A minibinder against the ribosomal protein bS18 alanine N-acetyltransferase

The surface covered by this binder runs from a short helix on the target, across the exposed face of a β-sheet, to a loop bearing tyrosines and arginines. The target is the ribosomal protein bS18 alanine N-acetyltransferase of Gammaproteobacteria, and the binder is a helical protein of 78 residues. All structures and binding effects described here were computed from modelled interfaces, not measured.

Target sequence: MSGLFDAIKQWVDYDAERDFYEKHFPSLRENPETVFRPMRKADLKAVSVIEESAYEFPWEPATFKDCLKTGYCCWVAERARQVVAYGILTVGAGEAHVLNICIDPQIQRQGLGRKMMVQLMEVAKSHRAEMMFLEVRPSNTRAVNLYLSLGFNEIGQRKGYYPANNGREDALVMACML

Starting binder: SVAKEVRTAMMEIPTDDFKTYKRDLTKALKKIRKQAKKDGDKRSAKIVKRAIKYLSKQKQLGPPLDKELFAFILELEK

In silico complex, binder last:
Amino acid sequence: MSGLFDAIKQWVDYDAERDFYEKHFPSLRENPETVFRPMRKADLKAVSVIEESAYEFPWEPATFKDCLKTGYCCWVAERARQVVAYGILTVGAGEAHVLNICIDPQIQRQGLGRKMMVQLMEVAKSHRAEMMFLEVRPSNTRAVNLYLSLGFNEIGQRKGYYPANNGREDALVMACML
Amino acid sequence: SVAKEVRTAMMEIPTDDFKTYKRDLTKALKKIRKQAKKDGDKRSAKIVKRAIKYLSKQKQLGPPLDKELFAFILELEK
């Protein structure tokens, strides 16, 4: 960012109080509180950037916009006013299904994947879901172990579900009572 | 409900072979639509008809297909 437009934008966006605290209390900058809230249309650019950085086969930006329009439960995790994670959930017929969940790969983990899942499970409960379902690559052992630790169990598989560089990868289908 | 019947078919029909899955899901959706019409639920019947048309164009199982099928299910719930 440079030139007059950048100077004007910097002036408008400037937060003197936050800048002061970050300069004099660096630990505050290093441990910002994570806030979970519904996704907004203004989040879509940040969500799409994270999606493209995290996946070989990312959703297109329009897909996220469609999720908001359709009325899925779309949530973000925010840290220091930046989106750092998101999750998309559908709830219907007493059942919830995780359509997408992603933690920004540039962010230190700090249990954020677990916290994001717990948030989505609470959202599902608030919509009276009795079970939550998801798909996961068997090769994603970290995610599989996380889901097992949250009470998910493997209930089946979907053959050739995921694209891969050398063909396709099956999905594990996992479910949890809520 | 029509939404629950669609979700059940989508999730419980075996996925070992996509051609078979697509065939069997299409059959289930056609039965669901026929019953919705018989019950006078023209709105649900039209939504299921659109889902059948969408499914007819698909060539593989995956997250994009599921996302769209779930969108039809959500529309049926409204």
């Amino acid at each position: 960012m440079s030139g007059l437009f950048d100077a004007i934008k910097q002036w408008v966006d400037y937060d003197a109080e936050r800048d002061f605290y970050e300069k004099h209390f660096p630990s505050l900058r290093e441990n910002p509180e994570t806030v979970f809230r519904p996704m907004r249309k203004a989040d879509l650019k940040a969500v799409s950037v994270i999606e493209e950085s995290a996946y070989e086969f990312p959703w297109e930006p329009a897909t996220f916009k469609d999720c908001l329009k359709t009325g899925y439960c779309c949530w973000v995790a925010e840290r220091a006013r930046q989106v750092v994670a998101y999750g998309i959930l559908t709830v219907g017929a007493g059942e919830a299904h995780v359509l997408n969940i992603c933690i920004d790969p540039q962010i230190q983990r700090q249990g954020l994947g677990r916290k994001m899942m717990v948030q989505l499970m609470e959202v599902a409960k608030s919509h009276r879901a009795e079970m939550m379902f998801l798909e996961v690559r068997p090769s994603n052992t970290r995610a599989v172990n996380l889901y097992l630790s949250l009470g998910f169990n493997e209930i089946g598989q979907r053959k050739g579900y995921y694209p891969a560089n050398n063909g396709r990868e099956d999905a594990l289908v996992m479910a949890c009572m809520l | 409900s029509v939404a629950k019947e669609v979700r059940t078919a989508m999730m419980e029909i075996p996925t070992d072979d996509f051609k078979t899955y697509k065939r069997d899901l299409t059959k289930a959706l056609k039965k669901i639509r026929k019953q919705a019409k018989k019950d006078g639920d023209k709105r649900s019947a039209k939504i299921v008809k659109r889902a059948i048309k969408y499914l007819s164009k698909q060539k593989q199982l995956g997250p994009p297909l599921d996302k769209e099928l779930f969108a039809f299910i959500l529309e049926l719930e409204k």

The first round combined R7K+Y21R. In the binder's first helix, Arg7 lay against the target's Glu95 and formed a salt bridge with it, while Tyr21 in the second helix hydrogen-bonded to the target's Arg158. With these substitutions, binding was predicted to weaken sharply. No reliable binding arrangement emerged. Placing an arginine near Arg158 may have caused repulsion, but the shorter lysine could also have contributed.

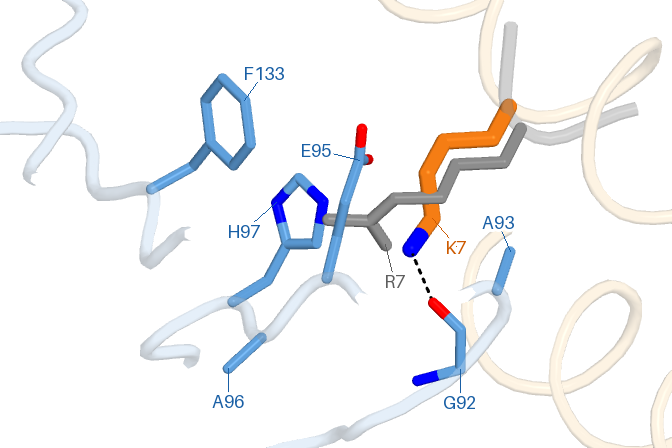
R7K near the target's Gly92, Glu95 and His97, with the old side chain gray, the new one orange and target residues blue. Each close-up shows one of several predicted models, with close polar atoms joined by dashes; the text follows the consensus of the predictions, so the two can differ.

Next came M11I+Q60A. Binder Met11, in the first helix, rested on the target's His97, and Gln60, in a loop, hydrogen-bonded to the target's Arg168. Predicted binding fell far behind that of the best design so far. Both new residues only grazed those partners, so lost reach was a plausible cause at either site.

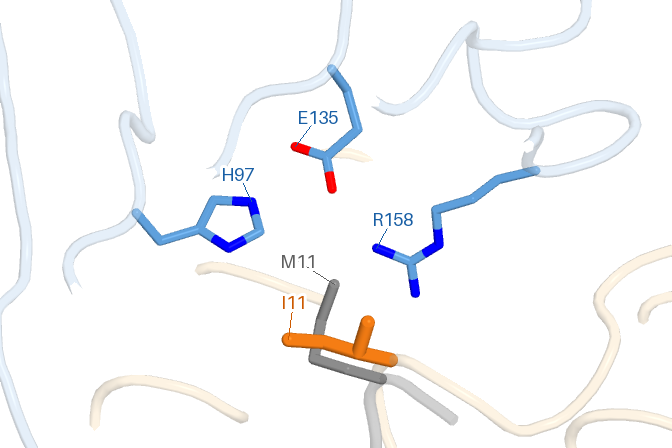
M11I with the target's His97, Glu135 and Arg158.

L74H altered a leucine in the binder's fourth helix that lay across the target's Thr70, Gly71 and Tyr72. The predicted result was little change in affinity, and the leucine stayed. Histidine still contacted Thr70 and Tyr72 and hydrogen-bonded to the Thr70 backbone, perhaps offsetting small losses nearby.

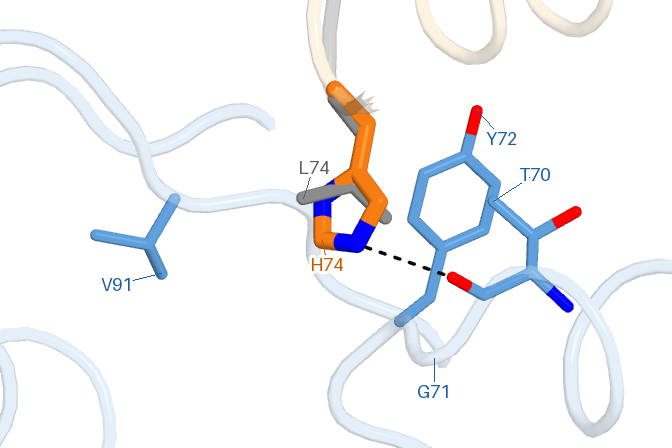
L74H with the target's Thr70, Gly71 and Tyr72.

F70S replaced a ring on the same helix that nestled among the target's Tyr72, Thr90, His97 and Leu99. The modelled hold became much looser. Serine scarcely reached these residues, presumably leaving a largely nonpolar hollow unfilled.

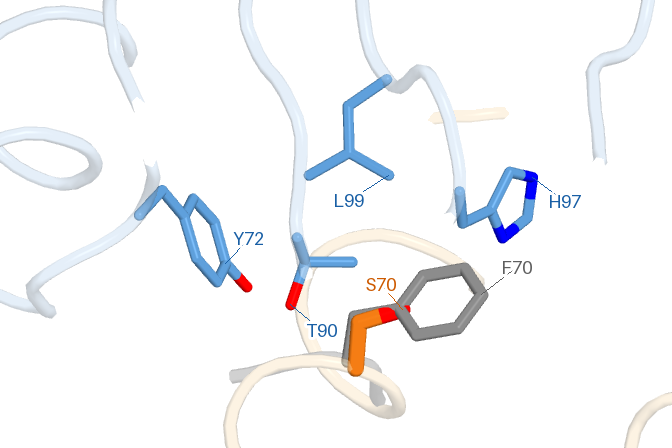
F70S with the target's Tyr72, Thr90, His97 and Leu99.

The following round paired D16P+P63H. Binder Asp16, in a loop, only brushed the target's Lys159, whereas Pro63, at the start of the fourth helix, sat against the target's Tyr161 and Tyr162. Together the substitutions were expected to weaken binding greatly. The complex could not be modelled with confidence. Histidine may have fitted the tyrosines poorly, or the new proline may have strained its loop.

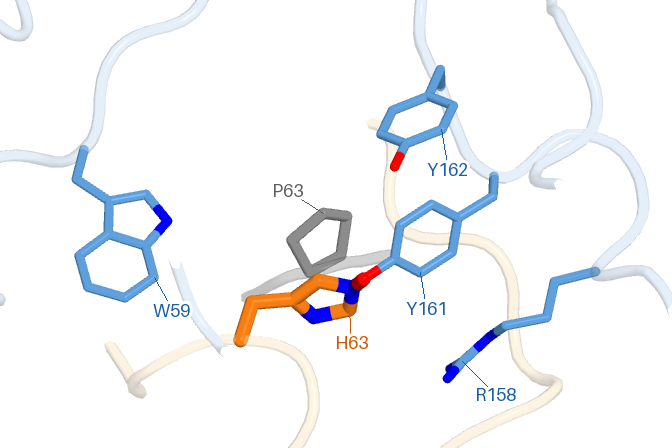
P63H with the target's Trp59, Tyr161 and Tyr162.

R7M+D16W revisited the binder arginine paired with the target's Glu95 and the aspartate near its Lys159. This variant trailed the best design so far in predicted binding. Methionine and tryptophan both made only glancing contact. Binder Lys4 took up a salt bridge to Glu95, apparently too little to compensate for losses here and along the fourth helix.

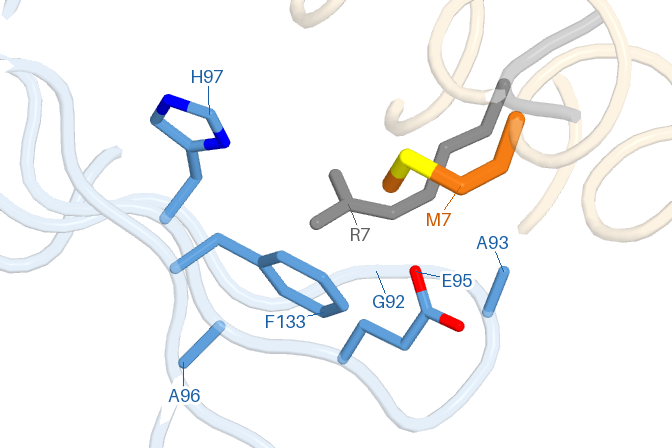
R7M with the target's Gly92, Glu95 and His97.

K67L changed a fourth-helix lysine that lay against the target's Trp59, Thr63 and Cys67, with a backbone hydrogen bond to Tyr72. The prediction was a gain in affinity, and this became the best design so far. Leucine kept the backbone bond and contacted Trp59, Cys67, Tyr72 and Leu99. This greasy patch probably suited leucine better than a charged side chain, which is costly to shield from water.

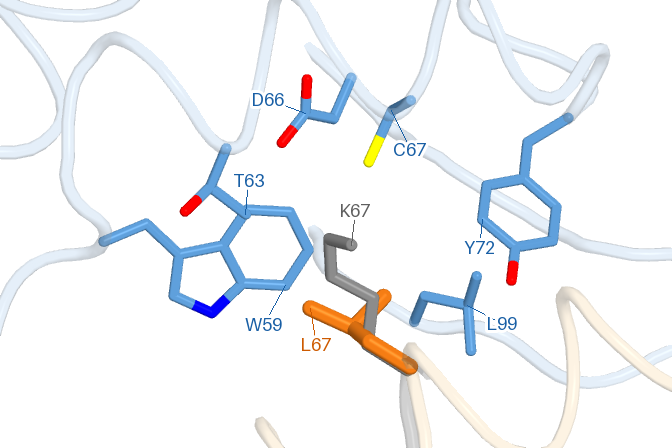
K67L with the target's Trp59, Cys67, Tyr72 and Leu99.

With Leu67 in place, K78N changed the binder's terminal lysine, which by then hardly met the target's Thr70. The computed grip was neither tighter nor looser, so lysine was retained. Asparagine found no lasting partner, suggesting that this end contributed little.

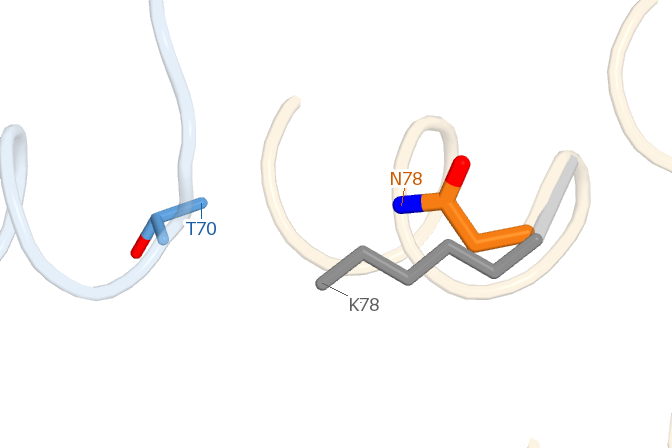
K78N with the target's Thr70.

E77I replaced the neighbouring binder glutamate, which touched the target's Gly92 and hydrogen-bonded to the Ala93 backbone. Binding was predicted to stay about the same, and the substitution was not kept. Isoleucine preserved the Gly92 contact without the hydrogen bond, which at this edge may have been worth little more than a bond to water.

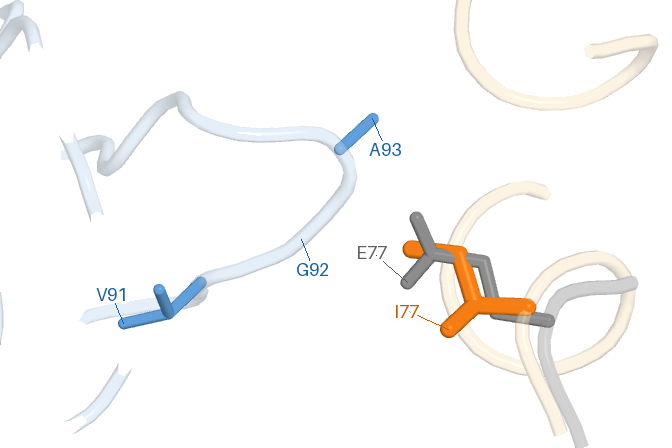
E77I with the target's Val91, Gly92 and Ala93.

L61E altered a binder loop leucine that leaned on the target's Arg158 and Tyr161 while its backbone bonded to Arg168. Predicted binding dropped far below that of the best design so far. No dependable model of the complex resulted. Nearby arginines might seem to invite an acid, but leucine probably supplied nonpolar packing, against the target or within the binder, that glutamate could not.

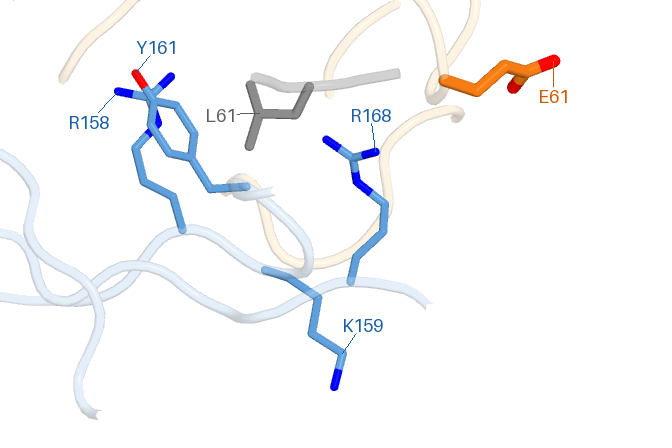
L61E laid onto the earlier design's pose, with the target's Arg158, Tyr161 and Arg168.

P14M+D16N changed the loop after the binder's first helix, where Pro14 had no consistent partner and Asp16 skimmed the target's Lys159. Predicted affinity rose, and both substitutions were carried forward. Met14 lay against the target's Arg158 and Val173 and made a backbone hydrogen bond to Arg158, while Asn16 had no stable contact. Binder Met11 gained contact with Phe133, and Arg7 traded its Glu95 salt bridge for a bond to the Gly92 backbone. Methionine's reach and the removal of proline's backbone constraint seem likely reasons, although neither substitution was tested alone.

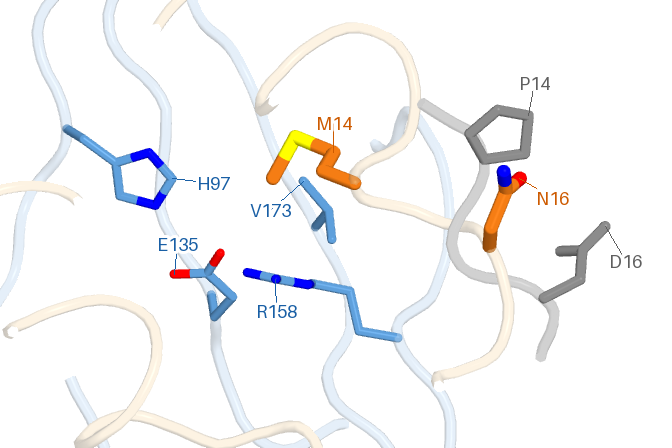
P14M+D16N, with the old binder laid onto the new pose, near the target's Arg158 and Val173.

G62A+F70Y involved a binder loop glycine just short of the target's Tyr161 and the phenylalanine among its Tyr72, Thr90, His97 and Leu99. The modelled hold loosened considerably. Tyrosine kept the ring's contacts and even hydrogen-bonded to His97, but binder Met11 lost His97, Gln60 lost its bond to Arg168, and Asp66 no longer lay against Tyr161. The hydroxyl may have crowded the hollow, or alanine, still largely clear of the target, may have disturbed a turn that needed glycine.

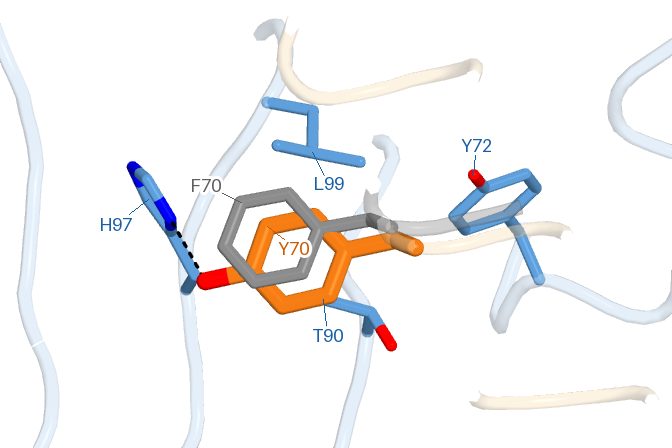
F70Y with the target's Tyr72, Thr90, His97 and Leu99.

Y21E replaced the binder tyrosine that now only grazed the target's Arg158. The substitution was expected to weaken binding. Glutamate did form a salt bridge with Arg158, but binder Met14 lost contact with Val173 and Thr15 with Gly156. The new bridge perhaps came at the expense of that loop's fit.

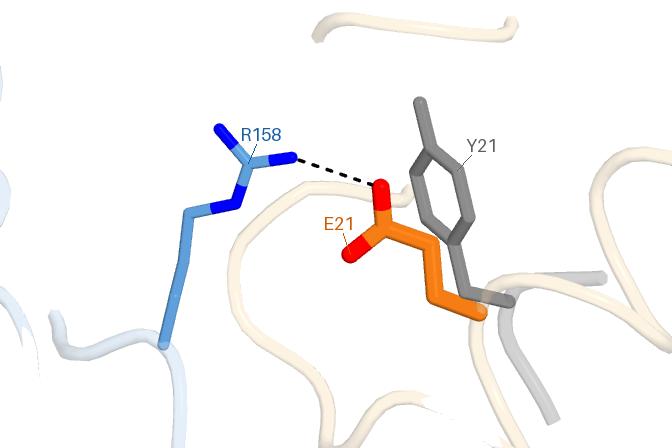
Y21E with the target's Arg158.

D66A removed an aspartate in the binder's fourth helix that formed a salt bridge with the target's Arg158 and both touched and hydrogen-bonded to Tyr161, while lying near the like charge of Glu135. In predicted binding, the variant lagged far behind the best design so far. It had no convincing bound arrangement, suggesting that the aspartate's bonds outweighed any repulsion.

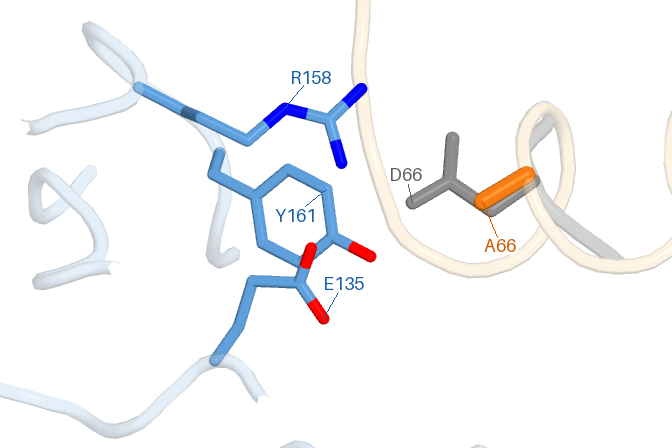
D66A laid onto the earlier design's pose, with the target's Glu135, Arg158 and Tyr161.

R7Q+A71Y changed binder Arg7, bonded to the target's Gly92 backbone, and fourth-helix Ala71, whose backbone bonded to the target's Tyr72. A large loss of affinity was predicted. Yet glutamine kept the Gly92 bond and added one to Glu95, while tyrosine spread over the target's Asp66, Cys67, Thr70 and Tyr72 and bonded to the Thr63 backbone. Binder Met14 lost its bond to Arg158, hinting at a shifted binder, but the contacts do not fully explain the result.

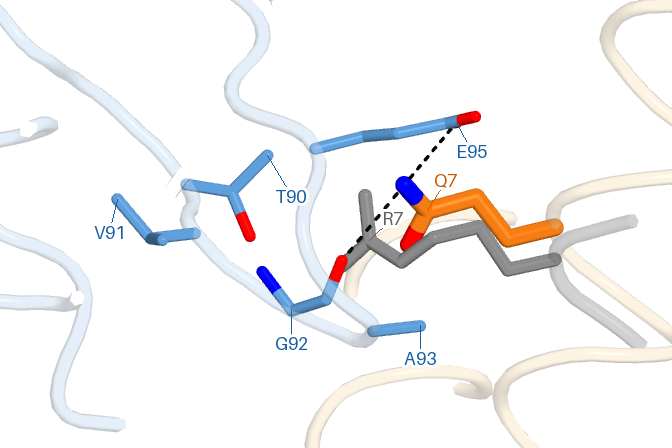
R7Q with the target's Gly92, Ala93 and Glu95.

A71R+L74S altered that same alanine, with its backbone bond to the target's Tyr72, and the leucine covering the target's Thr70, Gly71 and Tyr72. The computed hold was essentially unchanged, and neither substitution was adopted. Arginine kept the backbone bond, while serine largely withdrew from the surface. Unless the effects cancelled, both positions were fairly permissive.

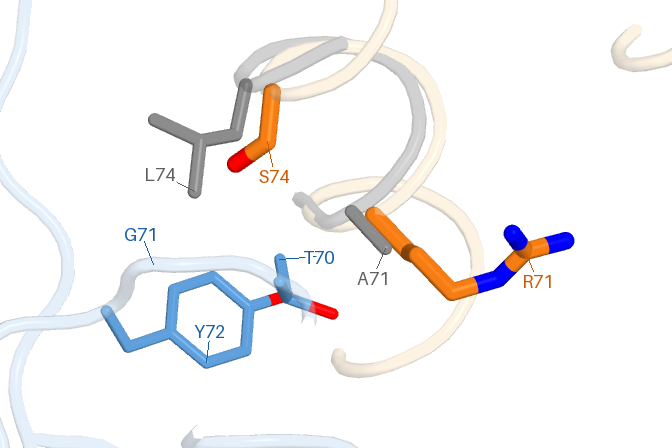
A71R+L74S with the target's Thr70, Gly71 and Tyr72.

L61F+F70M replaced binder Leu61, whose backbone bonded to the target's Arg168, and Phe70 in its hollow. With both introduced, binding was predicted to weaken markedly. Phe61 reached Arg158, Lys159 and Tyr161 but lost the Arg168 bond, and binder Met14 came away from Arg158 and Val173. Met70 retained only Thr90 and His97. An underfilled hollow, a displaced loop, or both could have been responsible.

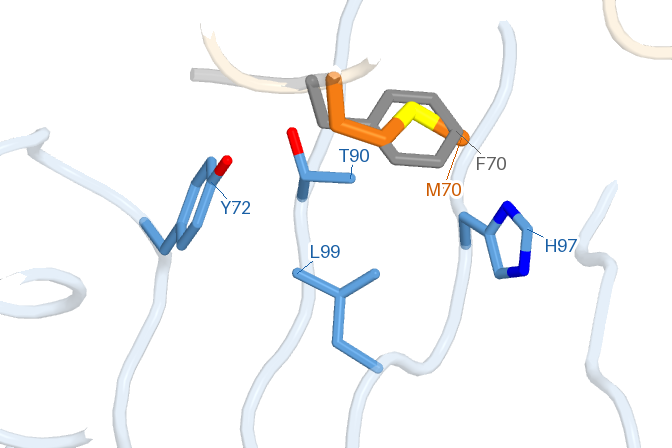
F70M with the target's Tyr72, Thr90, His97 and Leu99.

The best design overall carried P14M+D16N+K67L. Its predicted binding was far better than that of the starting design, and its interface was modelled with confidence.

Final binder: SVAKEVRTAMMEIMTNDFKTYKRDLTKALKKIRKQAKKDGDKRSAKIVKRAIKYLSKQKQLGPPLDLELFAFILELEK

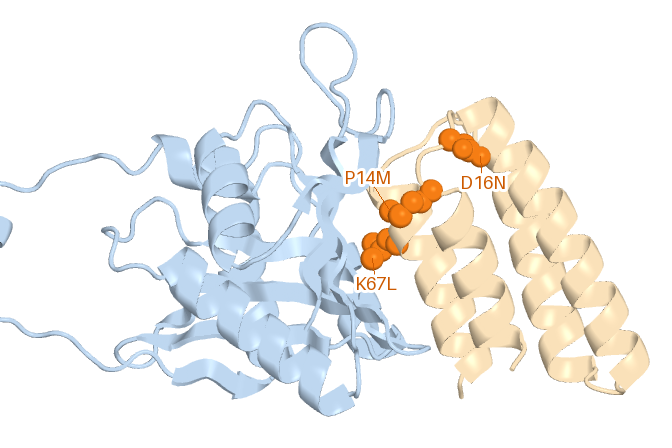
The final complex, with the target pale blue, the binder pale orange and side chains that differ from the start as orange spheres.

For this target, the predictions favor a binder with phenylalanine at position 70, filling the hollow formed by the target's Tyr72, Thr90, His97 and Leu99, and leucine at 67, against Trp59 and Tyr72. Beside these, they favor aspartate at 66, engaging the target's Arg158 and Tyr161, and leucine at 61. Methionine at 14, introduced with asparagine at 16, extended the modelled interface to Val173. Binder Arg7, Met11, Gln60, Gly62 and Pro63 seem worth keeping, though each was changed only as part of a pair. Positions 74, 77 and 78 tolerated the replacements tried. The predictions argue against a small polar residue at 70, removal of the acid at 66, and glutamate at 21 or 61, however inviting the target's arginines look.